The target is the damage-inducible protein DinB from Candidatus Sumerlaeota.

Target sequence: MNDISPARFVLDFNTNALRTVRLVRTFTDADLDLRPGEGSMTTAEQFNHLCACHNFMRGVLEDESPTTELFHKSYDVSSVKAAIASLGGSIGQVQSAASRVTQGMWEEKISPFGLDWLMTRGQMAYLMIEHEVHHRGQLTVYARVAGHTPVNLYLPVDDTVLNI

Starting binder: MRRRSDESDRVIERLLAVLATLRRRLKAIKNSAKDDGDPTARELLALLSEFYFFAFFARRVIPYLGSGAEEFEEEVSRVREELREVLRRS

Modelled complex:
Amino acid sequence: MNDISPARFVLDFNTNALRTVRLVRTFTDADLDLRPGEGSMTTAEQFNHLCACHNFMRGVLEDESPTTELFHKSYDVSSVKAAIASLGGSIGQVQSAASRVTQGMWEEKISPFGLDWLMTRGQMAYLMIEHEVHHRGQLTVYARVAGHTPVNLYLPVDDTVLNI
Amino acid sequence: MRRRSDESDRVIERLLAVLATLRRRLKAIKNSAKDDGDPTARELLALLSEFYFFAFFARRVIPYLGSGAEEFEEEVSRVREELREVLRRS
């Protein structure tokens, strides 16, 4: 039996976030304006979205009522190098916030978007990992449309993927 | 004949209120777009991220709330259509 905990979340988030950065590294600056379908985000918009959702995840880990205001920041995604730096920063903020989450905080119900106590902090935190994987999956298609073949993202990963 | 609980009704109302705010912000961007460079582009990026995450989140909540899903999805479609229009112009 595996119990989900803040300590396990840190491991799962780190692995998944660094896999995202590994995928981001497969793009070039020429790919940033690619929009695969009408109404979809561009590659650069996807990178900004990942950073913004890391900031929202930080709010989930720190606050009882994380709000939409956390999305009102934008990030430097003007180049792949800049996007990796922005992701390193937003990932670091999540890591720092997660290190302060106690088991008691993990089990507390929180009110994201002002909704009445639907989820615990831990449930919301894992929803944010699901969201990351969702967008990473979309980005594998972006990479193929741009003419790349992404490497195996599931090989062991560490923070050297953040080196620019 | 089915009725939502008071809690479910409040959650659906809150979800729709978030979308209404997003629509108002999007309309403001549409009305002012050609006069502001960087601030308008940055606000569009922020709104995109909020909308996409919010729609993702809400779809995981609504099935547990009963009958609010059709109304919510209609409003998501309206915001998406308006967003698509702005993205064509930018």
């Amino acid at each position: 039996m595996n119990d989900i905990s803040p300590a396990r979340f840190v491991l799962d988030f780190n692995t998944n976030a660094l896999r995202t950065v590994r995928l981001v590294r497969t793009f070039t600056d020429a790919d940033l304006d690619l929009r695969p379908g009408e109404g979809s985000m561009t590659t650069a918009e996807q990178f900004n979205h990942l950073c913004a959702c890391h900031n929202f995840m930080r709010g989930v880990l720190e606050d009882e009522s994380p709000t939409t205001e956390l999305f009102h920041k934008s990030y430097d995604v003007s180049s792949v190098k800049a996007a990796i730096a922005s992701l390193g920063g937003s990932i670091g903020q999540v890591q720092s916030a997660a290190s302060r989450v106690t088991q008691g905080m993990w089990e507390e119900k929180i009110s994201p978007f002002g909704l009445d106590w639907l989820m615990t902090r831990g449930q919301m935190a894992y929803l944010m990992i699901e969201h990351e994987v969702h967008h990473r999956g979309q980005l594998t298609v972006y990479a193929r449309v741009a003419g790349h073949t992404p490497v195996n993202l599931y090989l062991p990963v560490d923070d050297t993927v953040l080196n620019i | 004949m089915r009725r939502r609980s008071d809690e479910s009704d409040r959650v659906i109302e809150r979800l729709l209120a978030v979308l209404a705010t997003l629509r108002r912000r999007l309309k403001a961007i549409k009305n002012s777009a050609k006069d502001d460079g960087d601030p308008t582009a940055r606000e569009l990026l922020a709104l995109l991220s909020e909308f996409y995450f919010f729609a993702f989140f809400a779809r995981r909540v609504i099935p547990y709330l009963g009958s609010g899903a059709e109304e919510f999805e209609e409003e998501v479609s309206r915001v998406r259509e308006e967003l698509r229009e702005v993205l064509r112009r930018s």

All structures and binding effects described here were computed, and none were measured.

The first candidate was V11W+F53Y. Binder V11, in helix 1, lay against target L118, while F53, in helix 2, sat among target C53, F56, F71, F113, M124, M128 and H131. Predicted binding was much weaker, and no reliable pose emerged. Burying a hydroxyl in that largely nonpolar pocket may have been costly, though the bulky tryptophan could also have been responsible.

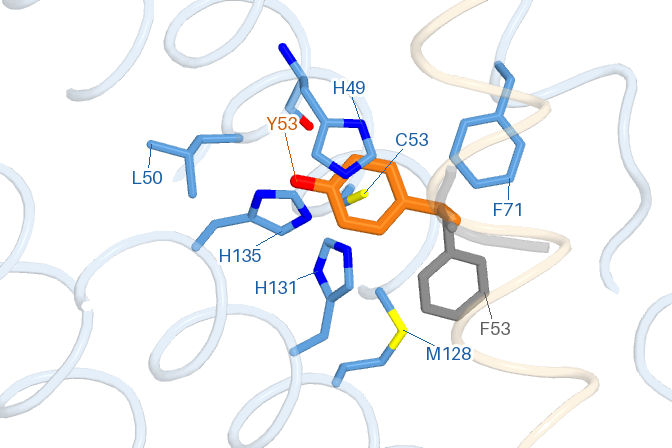
F53Y overlaid on the template's pose near target C53, F71, M128 and H131, with the old side chain gray, the new one orange and target residues blue. Throughout, dashed lines are the polar contacts of just the one model drawn; some don't hold up in repeat predictions, and the text doesn't count them.

Next came R10K+Y52P. Binder R10 made no consistent target contact, and Y52, in helix 2, rested on target M41. Predicted binding was reduced. K10 stayed out of the interface, P52 only grazed target H49, and binder F53 lost target M124. Proline removes the aromatic ring and a backbone hydrogen bond, so a disturbed helix 2 was the likelier cause.

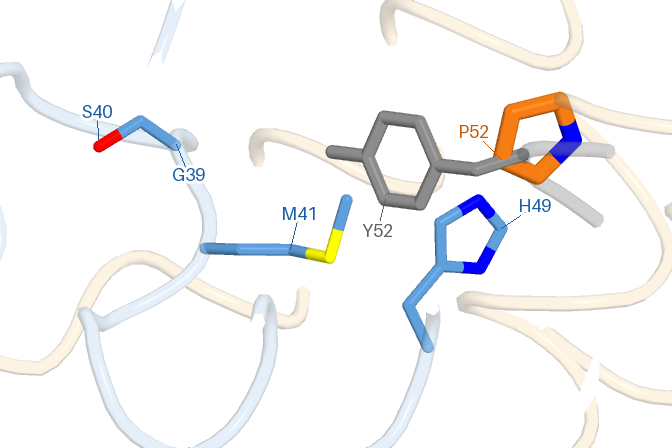
Y52P beside target G39, S40, M41 and H49.

In R25L+R84Y+R88Q, the edits replaced an arginine that brushed target H72 and two in helix 3: R84 lay on target G39, and R88 formed a salt bridge with target E38. The candidate was predicted to bind far worse and could not be placed with confidence. Glutamine cannot keep that charge pair, but its share of the loss was unclear.

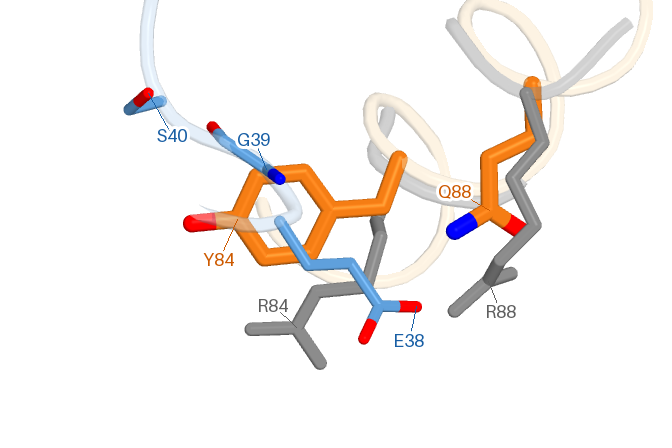
R84Y+R88Q overlaid on the template's pose by target E38, G39 and S40.

R42L+E50D+F56Y fell entirely in helix 2. Binder R42 hardly reached target S74, E50 lay against target T68 and F71, and F56 covered target L127, E130, H131 and H134. Predicted binding dropped sharply, leaving no dependable pose. The added hydroxyl may have fitted poorly, or aspartate, a weak helix former, may have put its charge too near the target's F71 ring.

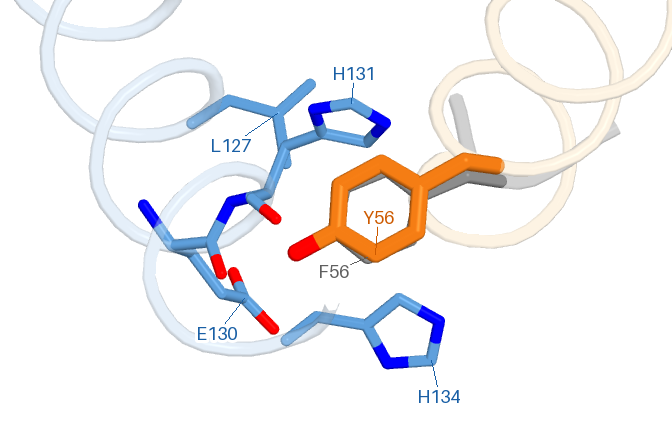
F56Y overlaid on the template's pose against target L127, E130, H131 and H134.

L15F+L45I+S49H changed the binder residues touching target L115, E45 and H49, respectively, with S49 forming a hydrogen bond. This candidate was predicted to bind worse. F15 kept target L115, and the new histidine kept the hydrogen bond while reaching target N48, A52 and F71. However, I45 left target E45, and binder L87 lost target R35. The larger residue at 49 or the branched one at 45 may have shifted helix 2.

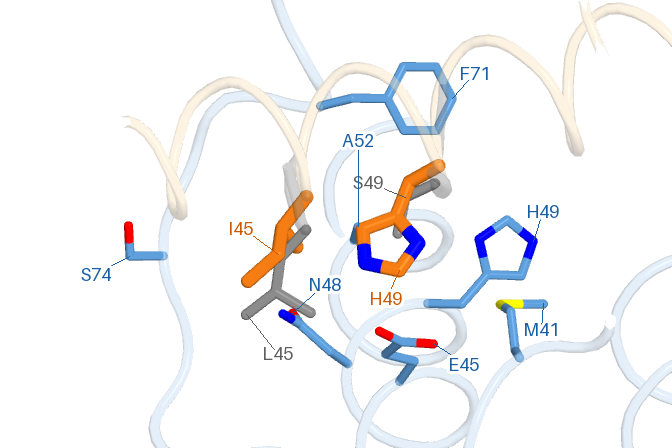
S49H+L45I near target E45, N48, H49, A52 and F71.

The following candidate was R14Y+L48E. In helix 1, R14 leaned on target L115, and in helix 2, L48 leaned on target E45. Predicted binding was greatly reduced. Y14 did gain a hydrogen bond to the backbone of target F113, but E48 placed a negative charge beside target E45. That repulsion plausibly outweighed anything the tyrosine added.

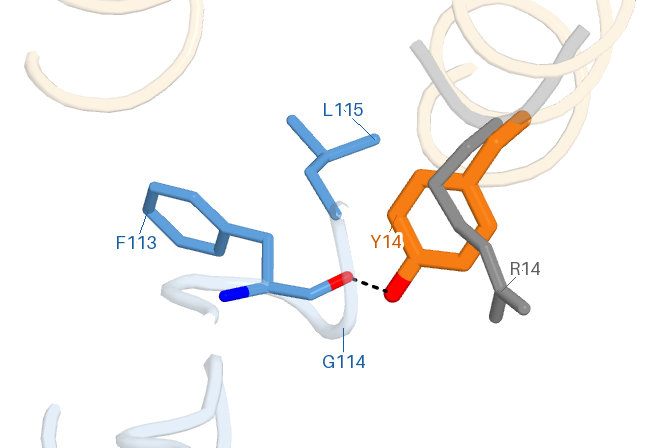
R14Y alongside target F113, G114 and L115.

F57W+R80Y paired an interface edit with one outside it. Binder F57, in helix 2, touched target P112, F113, L115, M124 and L127, whereas R80 had no lasting contact. Predicted binding was essentially unchanged, and the template was kept. W57 preserved those contacts and added target L118 and M119, while Y80 remained uninvolved. The hydrophobic patch apparently had room for a larger ring without rewarding it.

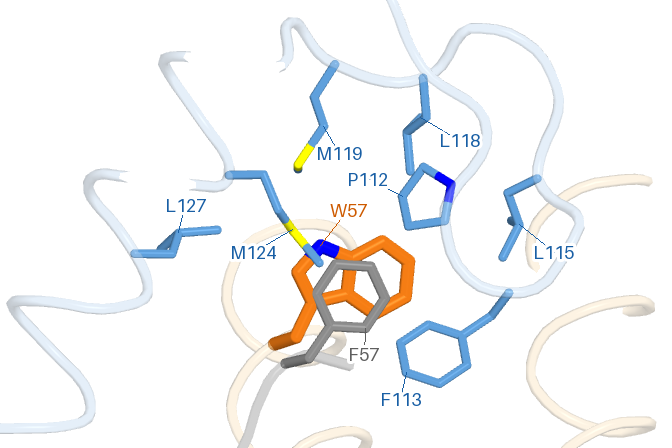
F57W among target P112, F113, L115, L118, M119, M124 and L127.

With E7Y+F53I+R60E, the affected binder residues were E7, which skimmed target D116, the pocket residue F53, and R60, which lay on target L127 and paired with E130. Predicted binding was far weaker, with no trustworthy pose. Isoleucine probably underfilled the pocket, and glutamate at 60 would face a like charge, so either could have contributed.

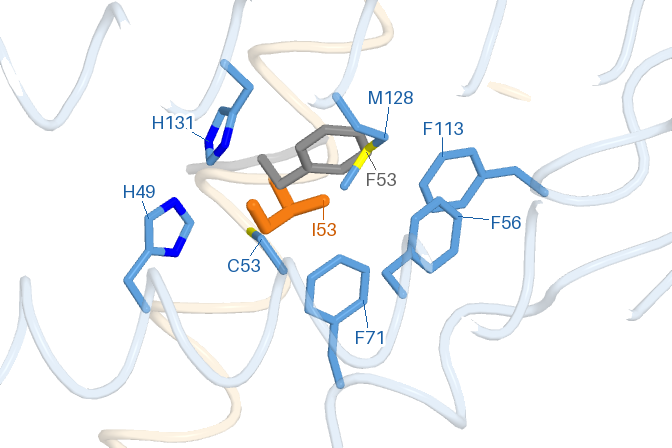
F53I overlaid on the template's pose near target C53, F56, F71, F113, M128 and H131.

Y52I+F53W+F54M replaced consecutive aromatics in helix 2: Y52 on target M41, F53 in the pocket and F54 on target F113. Again the prediction was for much worse binding, and the pose was uncertain. Tryptophan may have been too large for the pocket, although the loss of both neighboring rings confounded that reading.

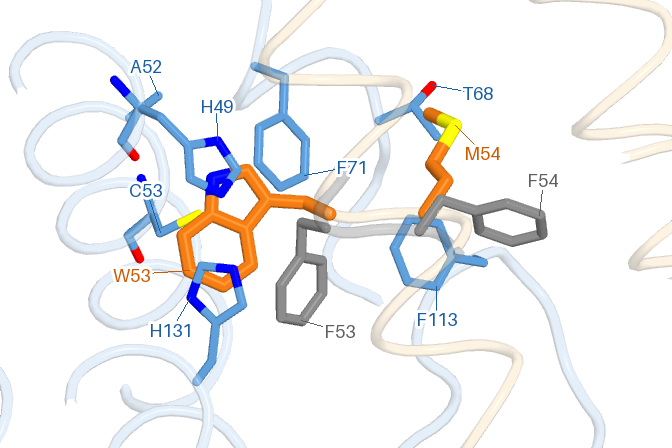
F53W+F54M overlaid on the template's pose near target C53, T68, F71, F113 and H131.

R42M+F56T combined the binder's marginal contact at target S74 with the ring spanning target L127, E130, H131 and H134. Predicted binding fell steeply, and no convincing pose was found. Since R42 contributed little contact, suspicion fell on threonine, which is too small to cover that surface.

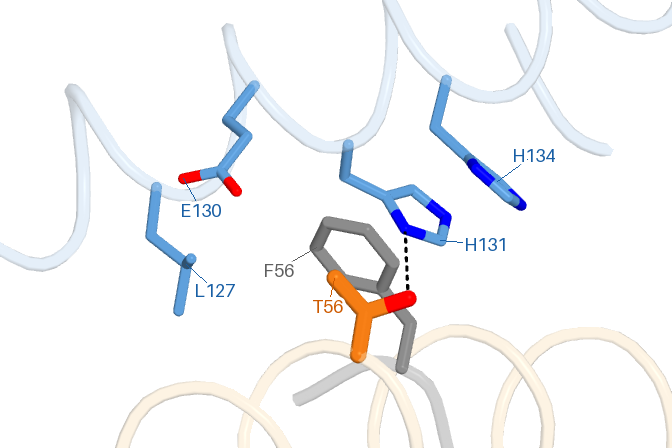
F56T near target L127, E130, H131 and H134.

L45G+F56L edited the same ring, along with the binder leucine resting on target E45. This too was predicted to bind much worse, without a credible pose. Leucine at 56 stays hydrophobic but lacks a flat face for the target's histidines. Glycine could also have hurt by removing packing and loosening helix 2.

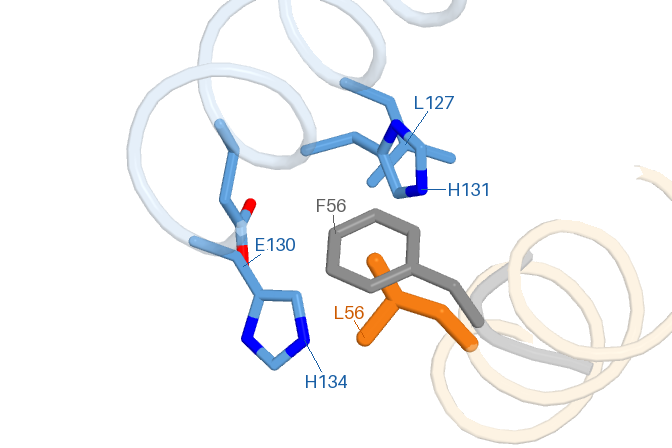
F56L near target L127, E130, H131 and H134.

E50S+R60F+R84E altered three charged binder residues: E50 against target T68 and F71, R60 against target L127 and E130, and R84 on target G39. Predicted binding was improved, and this became the template. S50 kept target F71, F60 lay on target L127 and E130 without the salt bridge, and E84 stayed on target G39. Binder L48 gained target M41 and F57 gained target L118, although R88 lost its salt bridge. Less charge beside the target's F71 and L127 may have helped, but no edit was tested alone.

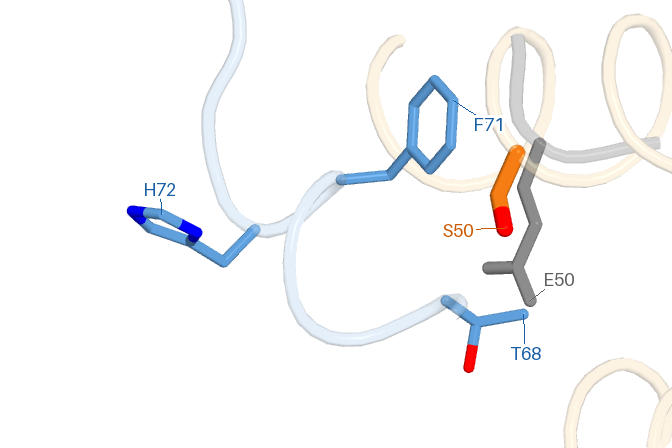
E50S beside target T68, F71 and H72.

On the new template, F56H+F57L changed the binder ring over target L127, E130, H131 and H134 and its neighbor on the patch around target F113 and L115. Predicted binding was much reduced. H56 held only the target's histidines, while L57 kept target M124 and L127 and picked up W117 but lost P112, F113, L115 and L118. The smaller side chains seemed unable to span the target's helix and adjoining loop.

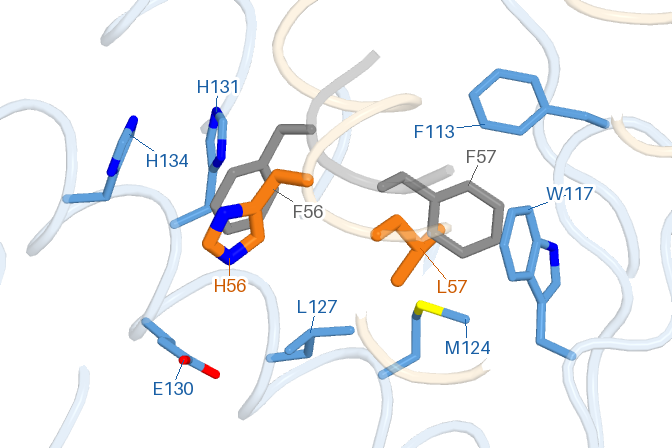
F56H+F57L among target F113, W117, M124, L127, E130, H131 and H134.

Another candidate was R42K+S49A+F53M. Binder R42 was still at the fringe near target S74, S49 now hydrogen-bonded to target N48 and H49, and F53 occupied the pocket. It was predicted to bind far worse. K42 behaved like the arginine, but A49 lost the hydrogen bonds and M53 no longer reached target F113 or M124. Lost polar anchoring and poorer pocket filling were both plausible causes.

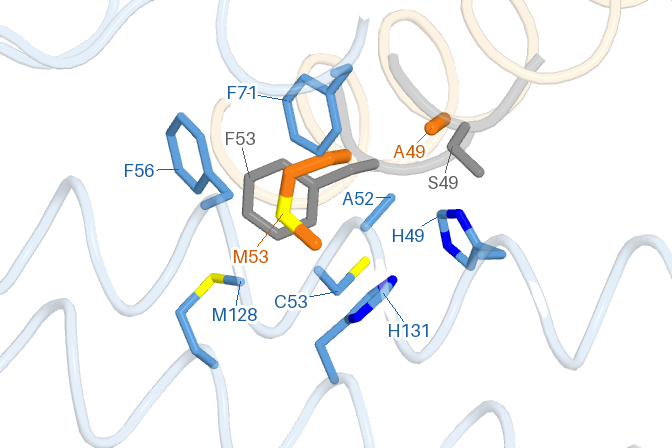
S49A+F53M near target H49, C53, F56, F71, M128 and H131.

S50A+L87R edited the binder serine lying on target F71 and a helix 3 leucine that scarcely met target E45. Predicted binding was stronger, and both edits were kept. A50 touched target T68 as well as F71. R87 formed a salt bridge with target E45 and a hydrogen bond to the backbone of target S40, despite the like charge of target R35 nearby. Both the helix-friendly methyl group and the new polar links could have contributed.

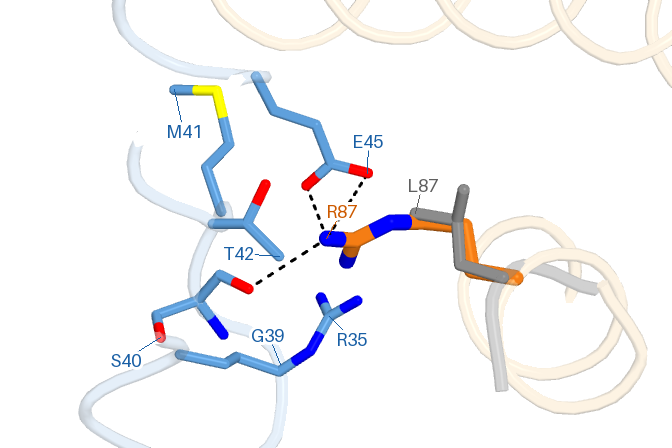
L87R near target R35, S40, M41 and E45.

That candidate was the best overall. It differed from the start by E50A+R60F+R84E+L87R, had a confidently modelled interface and was predicted to bind far better.

Final binder: MRRRSDESDRVIERLLAVLATLRRRLKAIKNSAKDDGDPTARELLALLSAFYFFAFFARFVIPYLGSGAEEFEEEVSRVREELEEVRRRS

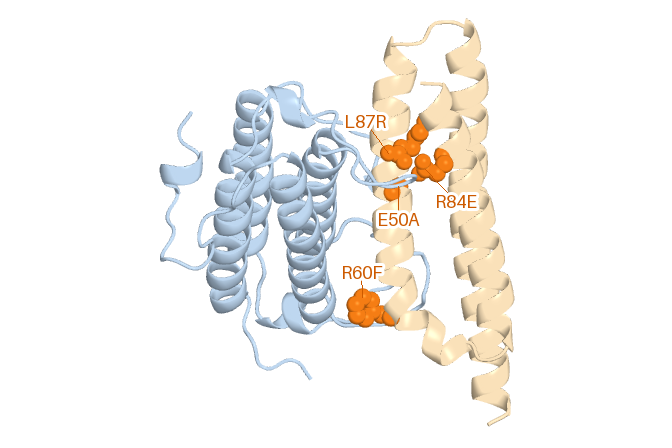
The final complex, with the target pale blue, the binder pale orange and side chains that differ from the start as orange spheres.

For this target, the predictions favored an aromatic face on binder helix 2: F53 in the pocket around target F71, F113 and M128, F56 over target L127, H131 and H134, and phenylalanine or tryptophan at 57 against the target's P112–L118 loop. Every candidate that replaced binder F53 or F56 had much weaker predicted binding, though always alongside other edits.

Around that core, the favored binder had serine at 49 to hydrogen-bond with target H49, a small uncharged residue at 50 and phenylalanine at 60. Its R87 and R88 paired with target E45 and E38. The predictions argued against proline or glycine within helix 2, and against acidic residues at binder positions 48 and 60, which faced the target's glutamates.